# Lecture Notes: Designing a Minibinder against Protein RnfH

Target, Protein RnfH: MSAHLTVQVCYALPGEQTLIQLQLPPGVTLRQAIDASGVLTRHPEIDLTKHKTGVYGKLKPLDAVLADHDRVEIYRPLIVDPKLARQRRVEKSRQEGSVEGRKWLPKDSR

Starting minibinder: PRLTFKVRGPAEAISALPYGDGEEAEIEYDEKNDTYEMTVVIESDDLEDVDAEDIAEMIREQFGNPDGLEIEVTIEN

Predicted structure:
Amino acid sequence: MSAHLTVQVCYALPGEQTLIQLQLPPGVTLRQAIDASGVLTRHPEIDLTKHKTGVYGKLKPLDAVLADHDRVEIYRPLIVDPKLARQRRVEKSRQEGSVEGRKWLPKDSR
Amino acid sequence: PRLTFKVRGPAEAISALPYGDGEEAEIEYDEKNDTYEMTVVIESDDLEDVDAEDIAEMIREQFGNPDGLEIEVTIEN
Repeated sequence: MSAHLTVQVCYALPGEQTLIQLQLPPGVTLRQAIDASGVLTRHPEIDLTKHKTGVYGKLKPLDAVLADHDRVEIYRPLIVDPKLARQRRVEKSRQEGSVEGRKWLPKDSR
Repeated sequence: PRLTFKVRGPAEAISALPYGDGEEAEIEYDEKNDTYEMTVVIESDDLEDVDAEDIAEMIREQFGNPDGLEIEVTIEN
């Protein structure tokens, strides 16, 4: 009877990827694999109440049971805000000297 | 109005996901190539005067510009 699964835990920052491979018993959950990997100690900014988690791009709860060869992924928040993108374009135009003045009207819709 | 973006590449391409309401992310994994494709759709009434290239640059900065990262952004009004 096989005693262990091989699983991976992945967390990436800009310019740095942490990938840890573990052997763990059958029945292990995402949370247990994350804890056993030591990734939370290496990256104390990870907050499992806030960061989403998944396996091969599919979001999974922390109590989901892992299968052999699963890769657990911890995702950072991605900020995409049209107001911020608009502000960056206005600022970029000012720096490049092609300025029409500030005719941008802030209208924030969510 | 709709903002759609796709991020494709290795595991770093899915290192971040949008967390906001009204932002839906779908991720497909390609086992043969060990690559991911994330598609995010954001519906907003406030997409006037938004340039797709500015969105792409904002996204790329947050991923740290890893090798193999591909980003496509489309804005439909």

Every structure and every effect described here was computed from models of the complex and its interface; none was measured in an experiment.

## 1. Mutant S15A

The first mutant carried a single mutation, S15A, in helix 1 of the binder. Predicted affinity was about the same, so the starting design remained the best design so far. Ser15 had touched the target's Ala12 and bonded to the target's Arg76 twice over, through its backbone and through its side chain. Ala15 kept the Ala12 contact and the backbone bond, but had no hydroxyl for the other. That side-chain bond was probably worth little here.

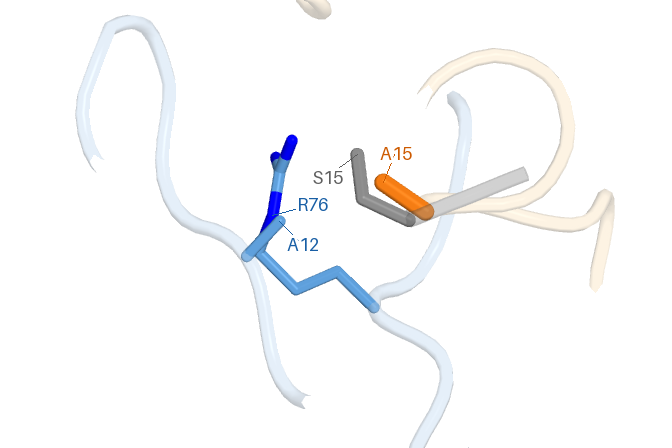
S15A beside target residues Ala12 and Arg76, with the old side chain in gray, the new one in orange and the target's residues in blue. These views use one predicted model apiece and draw its polar contacts as dashes; some don't hold up in repeat predictions, and the text doesn't count them.

## 2. Mutant L47V

L47V shortened a greasy side chain in the loop before the binder's helix 2. It left predicted affinity essentially unchanged, and the starting design was kept. Leu47 had rested against the target's Pro82, and Val47 did the same. Elsewhere, the model no longer showed the salt bridge from the binder's Asp46 to the target's Arg86, or the backbone hydrogen bond from the binder's Pro18 to Lys52. The likely reading is that either nonpolar side chain can cover Pro82.

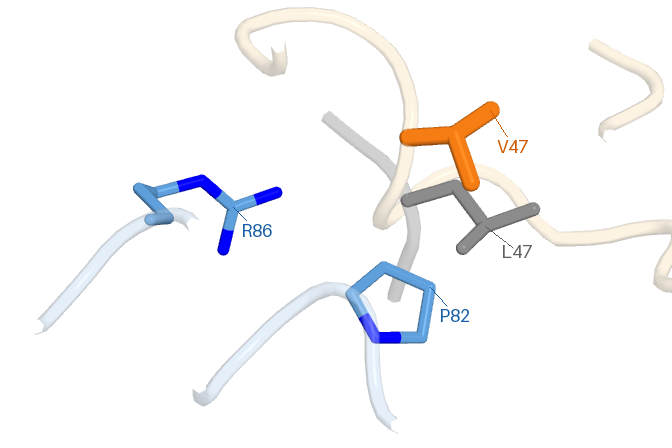
L47V beside target residues Pro82 and Arg86.

## 3. Mutant I27V, Y29H

Two mutations in the binder's strand 3 came together: I27V and Y29H. Predicted affinity was higher, and this mutant became the best design so far. Residue 27 touched the target's Gly57 and held a backbone hydrogen bond to Lys58 both before and after. Residue 29 lay against the target's Tyr56 as tyrosine and as histidine alike. The binder's Ile59 gained a contact with Val80, while Pro18 lost its backbone bond to Lys52. These small shifts do not explain the gain, and the two mutations cannot be told apart.

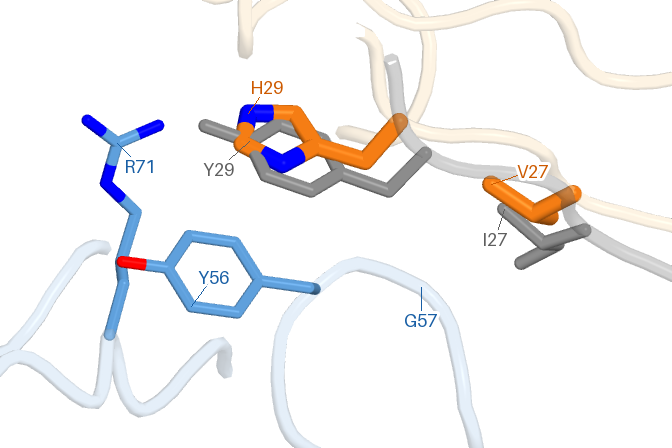
I27V and Y29H beside target residues Tyr56, Gly57 and Arg71.

## 4. Mutant S15L, L17S

This mutant paired S15L in helix 1 with L17S at the start of strand 2. Its predicted affinity was far lower, and it was dropped. Leu15 reached the target's Cys10, Ala12 and Glu73 but gave up both of Ser15's bonds to Arg76. Ser17 still touched Tyr75, yet the backbone hydrogen bonds that Leu17 had shared with the target's Arg76 and Leu78 were gone. The loss of that strand pairing may account for much of the drop, though the two mutations were not tested separately.

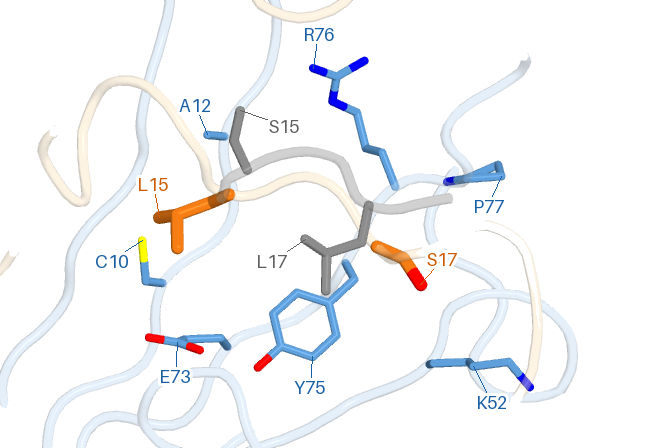
S15L and L17S beside target residues Cys10, Ala12, Lys52, Glu73, Tyr75, Arg76 and Pro77.

## 5. Mutant E48P, D54E

Here E48P, in the loop before helix 2, was combined with D54E, in helix 2 itself. Predicted affinity was lower, so the best design so far did not change. Glu48 had held the target's Arg86 through a backbone hydrogen bond; Pro48 touched Pro82 instead. Asp54 had made only slight contact with the target, whereas Glu54 formed a salt bridge with Arg89. The binder's Asp46 also lost its salt bridge with Arg86. Weaker hold on Arg86 may have outweighed the new charge pair, but the pairing of mutations leaves this open.

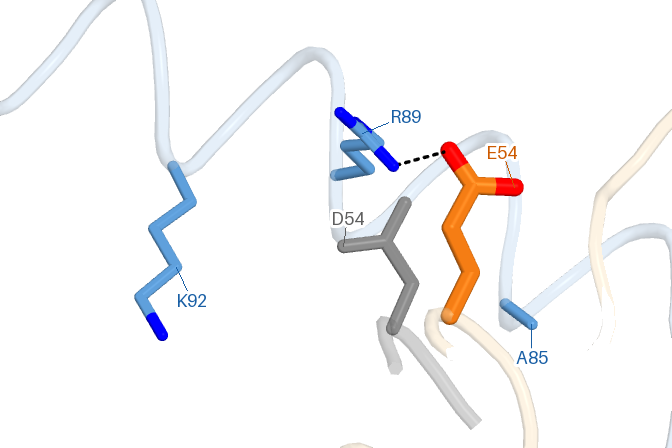
D54E beside target residues Ala85, Arg89 and Lys92.

## 6. Mutant P18T, I55L

P18T sat in strand 2 of the binder and I55L in helix 2. Together they gave a lower predicted affinity, and neither was carried forward. Pro18 had touched only the target's Leu78. Thr18 met Lys52 and Tyr75 and added backbone hydrogen bonds with Arg76 and Leu78. Leu55 kept Ile55's contact with Ala85. Against this, the binder's Ser15 lost both its bonds to Arg76, and Ala16 lost Leu78. The contacts are mixed and do not settle why the mutant fell.

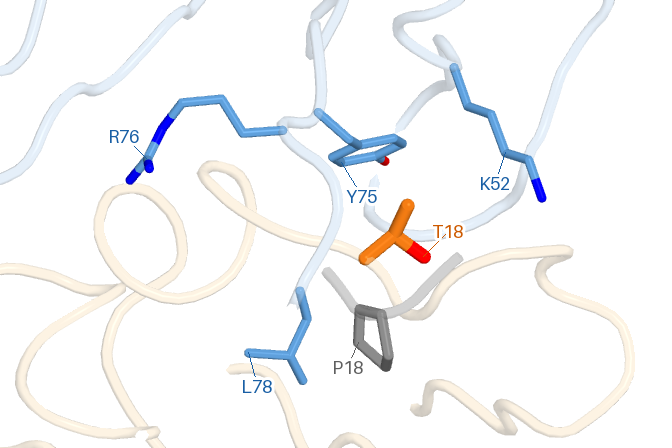
P18T beside target residues Lys52, Tyr75, Arg76 and Leu78.

## 7. Mutant A16F, Y19L

The mutations were A16F, at the end of helix 1, and Y19L, in strand 2. Predicted affinity was lower, and the mutant was set aside. Ala16 had lain against the target's Arg76 and Leu78; the much bulkier Phe16 met Arg76 and Pro77. Tyr19 had covered Lys52, Arg76 and Pro77 and bonded through its side chain to the backbone of Tyr75. Leu19, with no polar group to offer, kept only Lys52. The binder's Leu17 also lost its backbone bond with Leu78, perhaps because the large ring disturbed the neighboring strand.

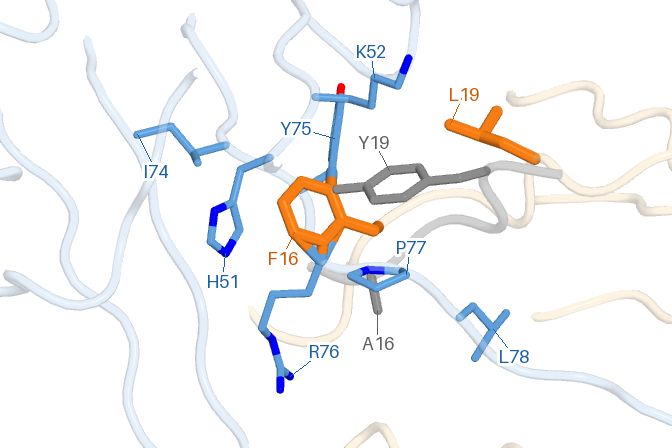
A16F and Y19L beside target residues His51, Lys52, Ile74, Tyr75, Arg76, Pro77 and Leu78.

## 8. Mutant P18Y, Y19P

P18Y and Y19P exchanged the order of two neighbors in the binder's strand 2. Predicted affinity was higher, and both mutations entered the best design so far. Pro18 had touched only Leu78 of the target. Tyr18 covered Lys52, Leu59 and Tyr75 and made backbone hydrogen bonds with Arg76 and Leu78. Pro19 gave up Tyr19's side-chain contacts but made a backbone bond to Lys52. Ser15 lost its bonds to Arg76, while Ala16 gained a backbone one there. A broad aromatic side chain at position 18 plausibly helped, although the mutations were tested only as a pair.

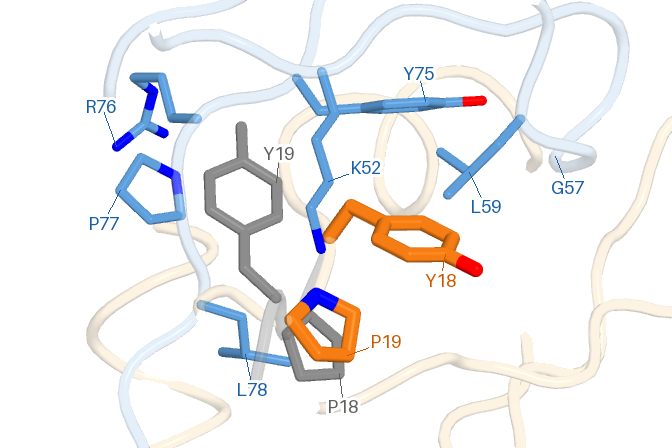
P18Y and Y19P beside target residues Lys52, Gly57, Leu59, Tyr75, Arg76, Pro77 and Leu78.

## 9. Mutant H29Y, D54A

H29Y restored the starting residue in strand 3, and D54A removed an acid from helix 2. Predicted affinity was far lower, and the best design so far stood. Tyr29 met the target's Tyr56 just as His29 had, and Ala54 still touched Arg89 as Asp54 had. The listed contacts therefore do not explain so large a drop. One possible factor is charge: Asp54 was a negative side chain facing a positive stretch of the target that includes Arg88, Arg89 and Lys92, and alanine is neutral.

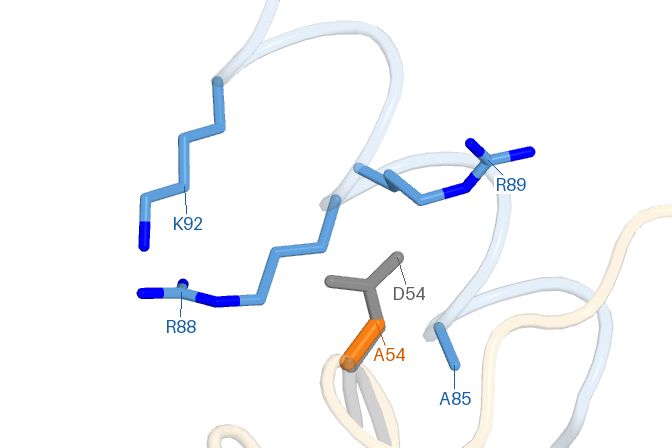
D54A beside target residues Ala85, Arg88, Arg89 and Lys92.

## 10. Mutant Y18R, E61R

Two arginines were introduced, Y18R in strand 2 and E61R in helix 2. Predicted affinity was far lower, and the mutant was rejected. Arg18 kept Tyr75 and the backbone bonds with Arg76 and Leu78, and its side chain bonded to the backbone of Gly57, but it lost Tyr18's contacts with the target's Lys52 and Leu59. Glu61 had formed a salt bridge with the target's Arg88; Arg61 placed a like charge close by. That repulsion probably contributed, in a share that cannot be separated from Y18R.

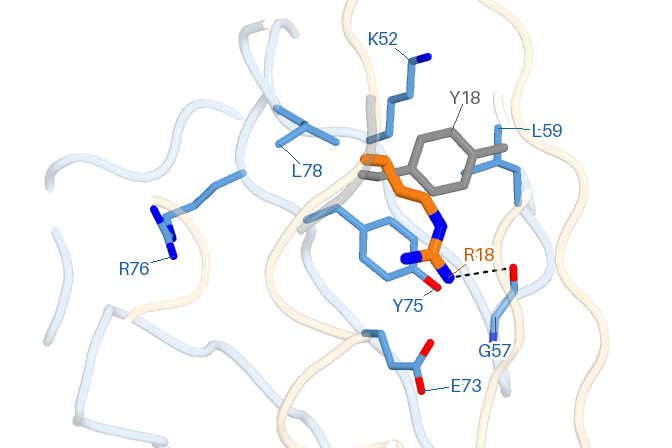
Y18R beside target residues Lys52, Gly57, Leu59, Glu73, Tyr75, Arg76 and Leu78.

## 11. Mutant D54E

D54E, in helix 2, was made alone this time. Predicted affinity was higher, and Glu54 joined the best design so far. Asp54 had only touched the target's Arg89. Glu54 lay against Ala85 and Arg88 and formed salt bridges with Arg88 and Lys92, while the binder's nearby Asp51 picked up one with Arg89. The longer acid probably reaches the target's positive charges better. Since the same mutation had appeared in the weaker mutant with E48P, that earlier drop may owe more to the proline, though the two backgrounds differed.

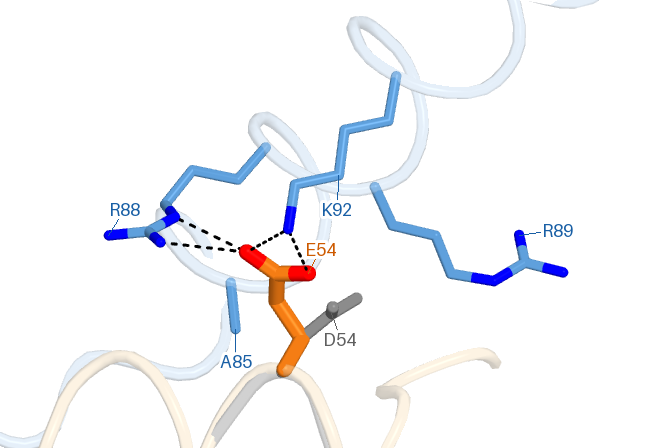
D54E beside target residues Ala85, Arg88, Arg89 and Lys92.

## 12. Mutant E61D, Q62K

E61D and Q62K changed adjacent residues in helix 2. Predicted affinity was lower, and the best design so far was retained. Asp61 kept Glu61's salt bridge with the target's Arg88. Lys62 kept the contact with Leu78 and the side-chain bond to the backbone of Ile79, and added a backbone bond to Arg76, but it no longer lay against Ile79. The binder's Ser15 moved from Glu73 to Ala12, Leu13 and Pro14, and Ala16 lost its backbone bond with Arg76. Adding a positive charge against this largely basic face may have hurt.

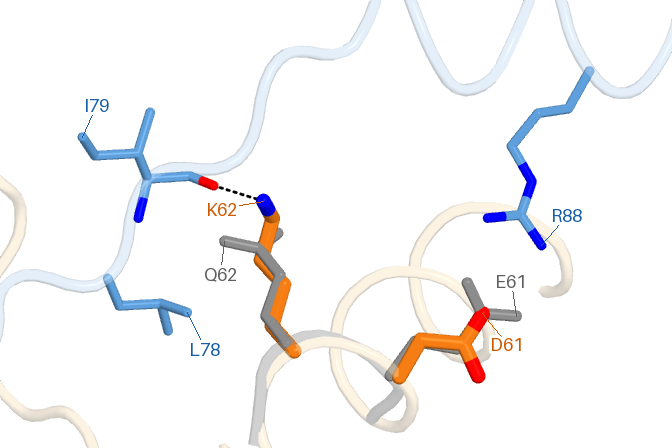
E61D and Q62K beside target residues Leu78, Ile79 and Arg88, with the old binder laid onto the new pose.

## 13. Mutant A11M, E57F

A11M lengthened a side chain in helix 1, and E57F replaced an acid in helix 2. Predicted affinity was lower, and neither mutation was kept. Ala11 had made only slight contact with the target's Arg71, whereas Met11 touched Cys10, Gln17, Leu19 and Arg71 and added a backbone bond to Gln17. Glu57 had formed salt bridges with the target's Arg88 and Lys92; Phe57 merely lay against Arg88. Losing that negative charge is the likelier cause, since Met11 only added contacts, but the pair was not split.

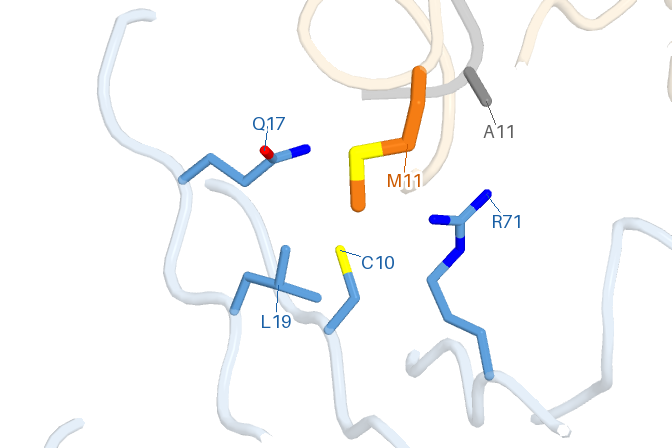
A11M beside target residues Cys10, Gln17, Leu19 and Arg71.

## 14. Mutant Y18V, P19Q

Y18V and P19Q altered neighbors in strand 2. Predicted affinity was lower, so Tyr18 and Pro19 stayed. Val18 touched only the target's Leu78, losing Lys52, Leu59, Tyr75 and the backbone bonds with Arg76 and Leu78. Gln19 met Pro77 but lost Pro19's backbone bond to Lys52, and the binder's Gly20 lost its own bond to that lysine. Valine is probably too small to replace the tyrosine's broad contact.

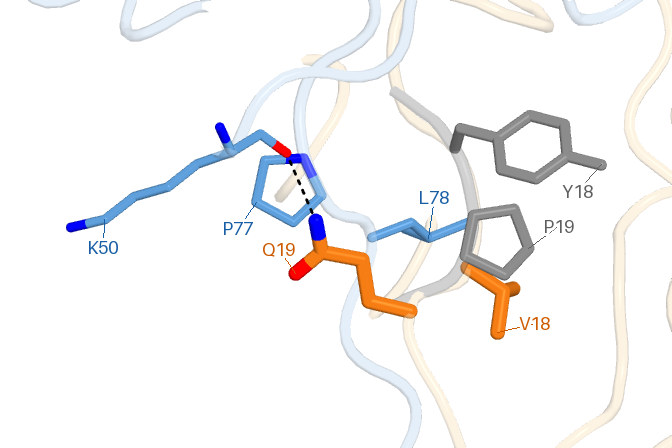
Y18V and P19Q beside target residues Lys50, Pro77 and Leu78, with the old binder laid onto the new pose.

## 15. Mutant E12P, L17Q

The mutations here were E12P in helix 1 and L17Q in strand 2. Predicted affinity was lower, and the mutant was not adopted. Glu12 had made only slight contact with the target's Gln17, while Pro12 touched it and formed a backbone hydrogen bond. The binder's Gln17 kept Leu17's contacts with Arg76 and Leu78, and its side chain bonded to the backbone of Pro77. On paper the interface grew, so the contacts do not explain the result.

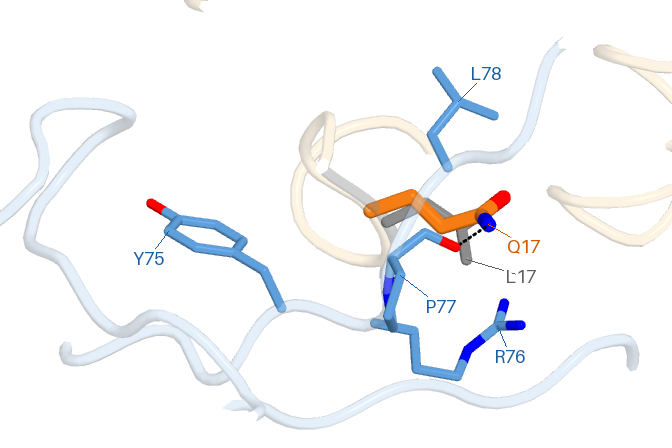
L17Q beside target residues Tyr75, Arg76, Pro77 and Leu78.

## 16. Mutant A13I, A16G

A13I and A16G both fell in helix 1. Predicted affinity was higher, and the pair was carried into the best design so far. Residue 13 had no steady contact with the target as alanine or as isoleucine. Gly16 kept Ala16's backbone hydrogen bond with the target's Arg76. Two contacts elsewhere disappeared, Asp51 with Arg89 and Phe63 with Leu78. The gain is not visible in the contacts; it might come from within the binder itself, but nothing here shows that.

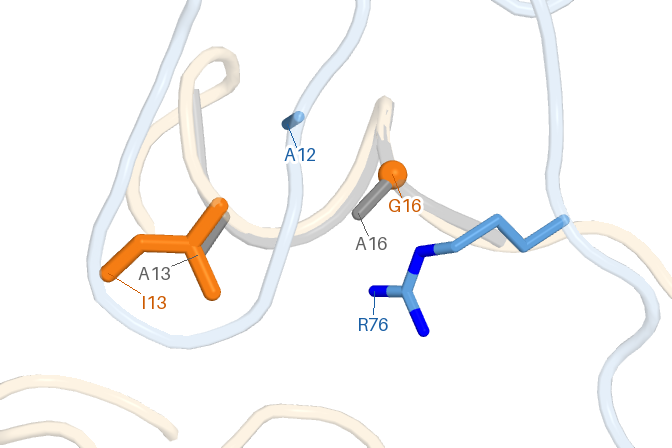
A13I and A16G beside target residues Ala12 and Arg76.

## 17. Mutant Y18R, Y36D

Y18R, in strand 2, was joined by Y36D in strand 4. Predicted affinity was far lower, and the best design so far was unchanged. Arg18 kept the backbone bonds with Arg76 and Leu78 and bonded through its side chain to the backbone of Gly57, but again lost Lys52 and Leu59. Tyr36 had touched the target's Tyr56 and Glu73 and hydrogen-bonded to Arg71 and Glu73; Asp36 made no steady contact. The binder's Asp34 also lost its salt bridge with Arg71. The lost aromatic contact at 36 probably mattered, alongside an unknown share from Y18R.

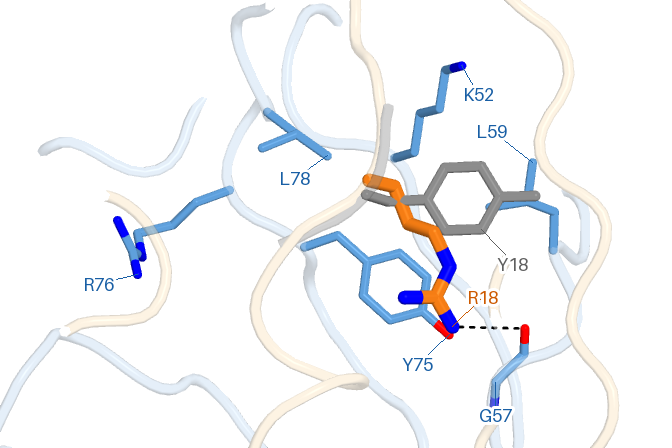
Y18R beside target residues Lys52, Gly57, Leu59, Tyr75, Arg76 and Leu78.

## The best design overall

The best design overall was the mutant with A13I and A16G, built on the earlier gains. It carried A13I, A16G, P18Y, Y19P, I27V, Y29H and D54E, and its predicted affinity was far higher than that of the starting design.

Final minibinder: PRLTFKVRGPAEIISGLYPGDGEEAEVEHDEKNDTYEMTVVIESDDLEDVDAEEIAEMIREQFGNPDGLEIEVTIEN

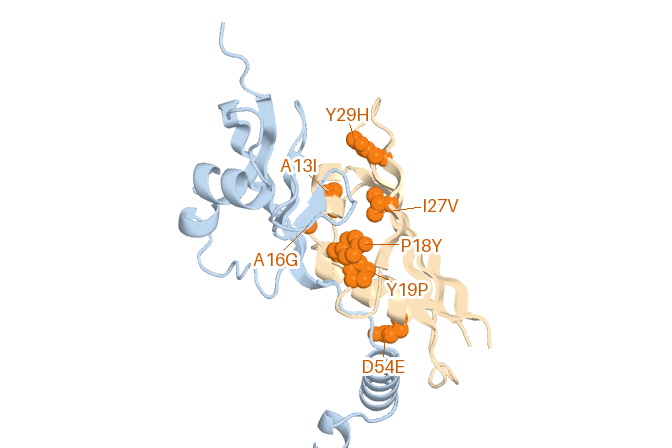
The whole final complex, with the target in pale blue, the binder in pale orange and the side chains that differ from the start as orange spheres.

## What this target wants from a binder

The predictions favor acids on the binder's helix 2, facing the target's Arg88, Arg89 and Lys92. Position 54 gives the clearest lesson, because glutamate beat aspartate there when tested alone. Glutamates at 57 and 61 fit the same pattern, and mutants that placed phenylalanine or arginine there fell, though always with a partner mutation.

Along the target's strand from Tyr75 to Leu78, the predictions favor strand pairing, with tyrosine at binder position 18 and leucine at 17. Arginine and valine at 18, and serine and glutamine at 17, all appeared in weaker mutants, never alone. A small residue looks suitable at 16, and at 15 the serine hydroxyl seems dispensable. Tyrosine at 36 appears well matched to the target's Tyr56, Arg71 and Glu73.

At 47, leucine and valine serve about equally against Pro82. Proline at 48 is best avoided, with some doubt, since it removed a backbone bond to Arg86. Valine at 27 and histidine at 29 came with a gain that the contacts do not explain. Above all, the predictions advise against adding positive charge opposite the target's basic helix, and against counting contacts as proof of improvement: several mutants gained contacts and still fell.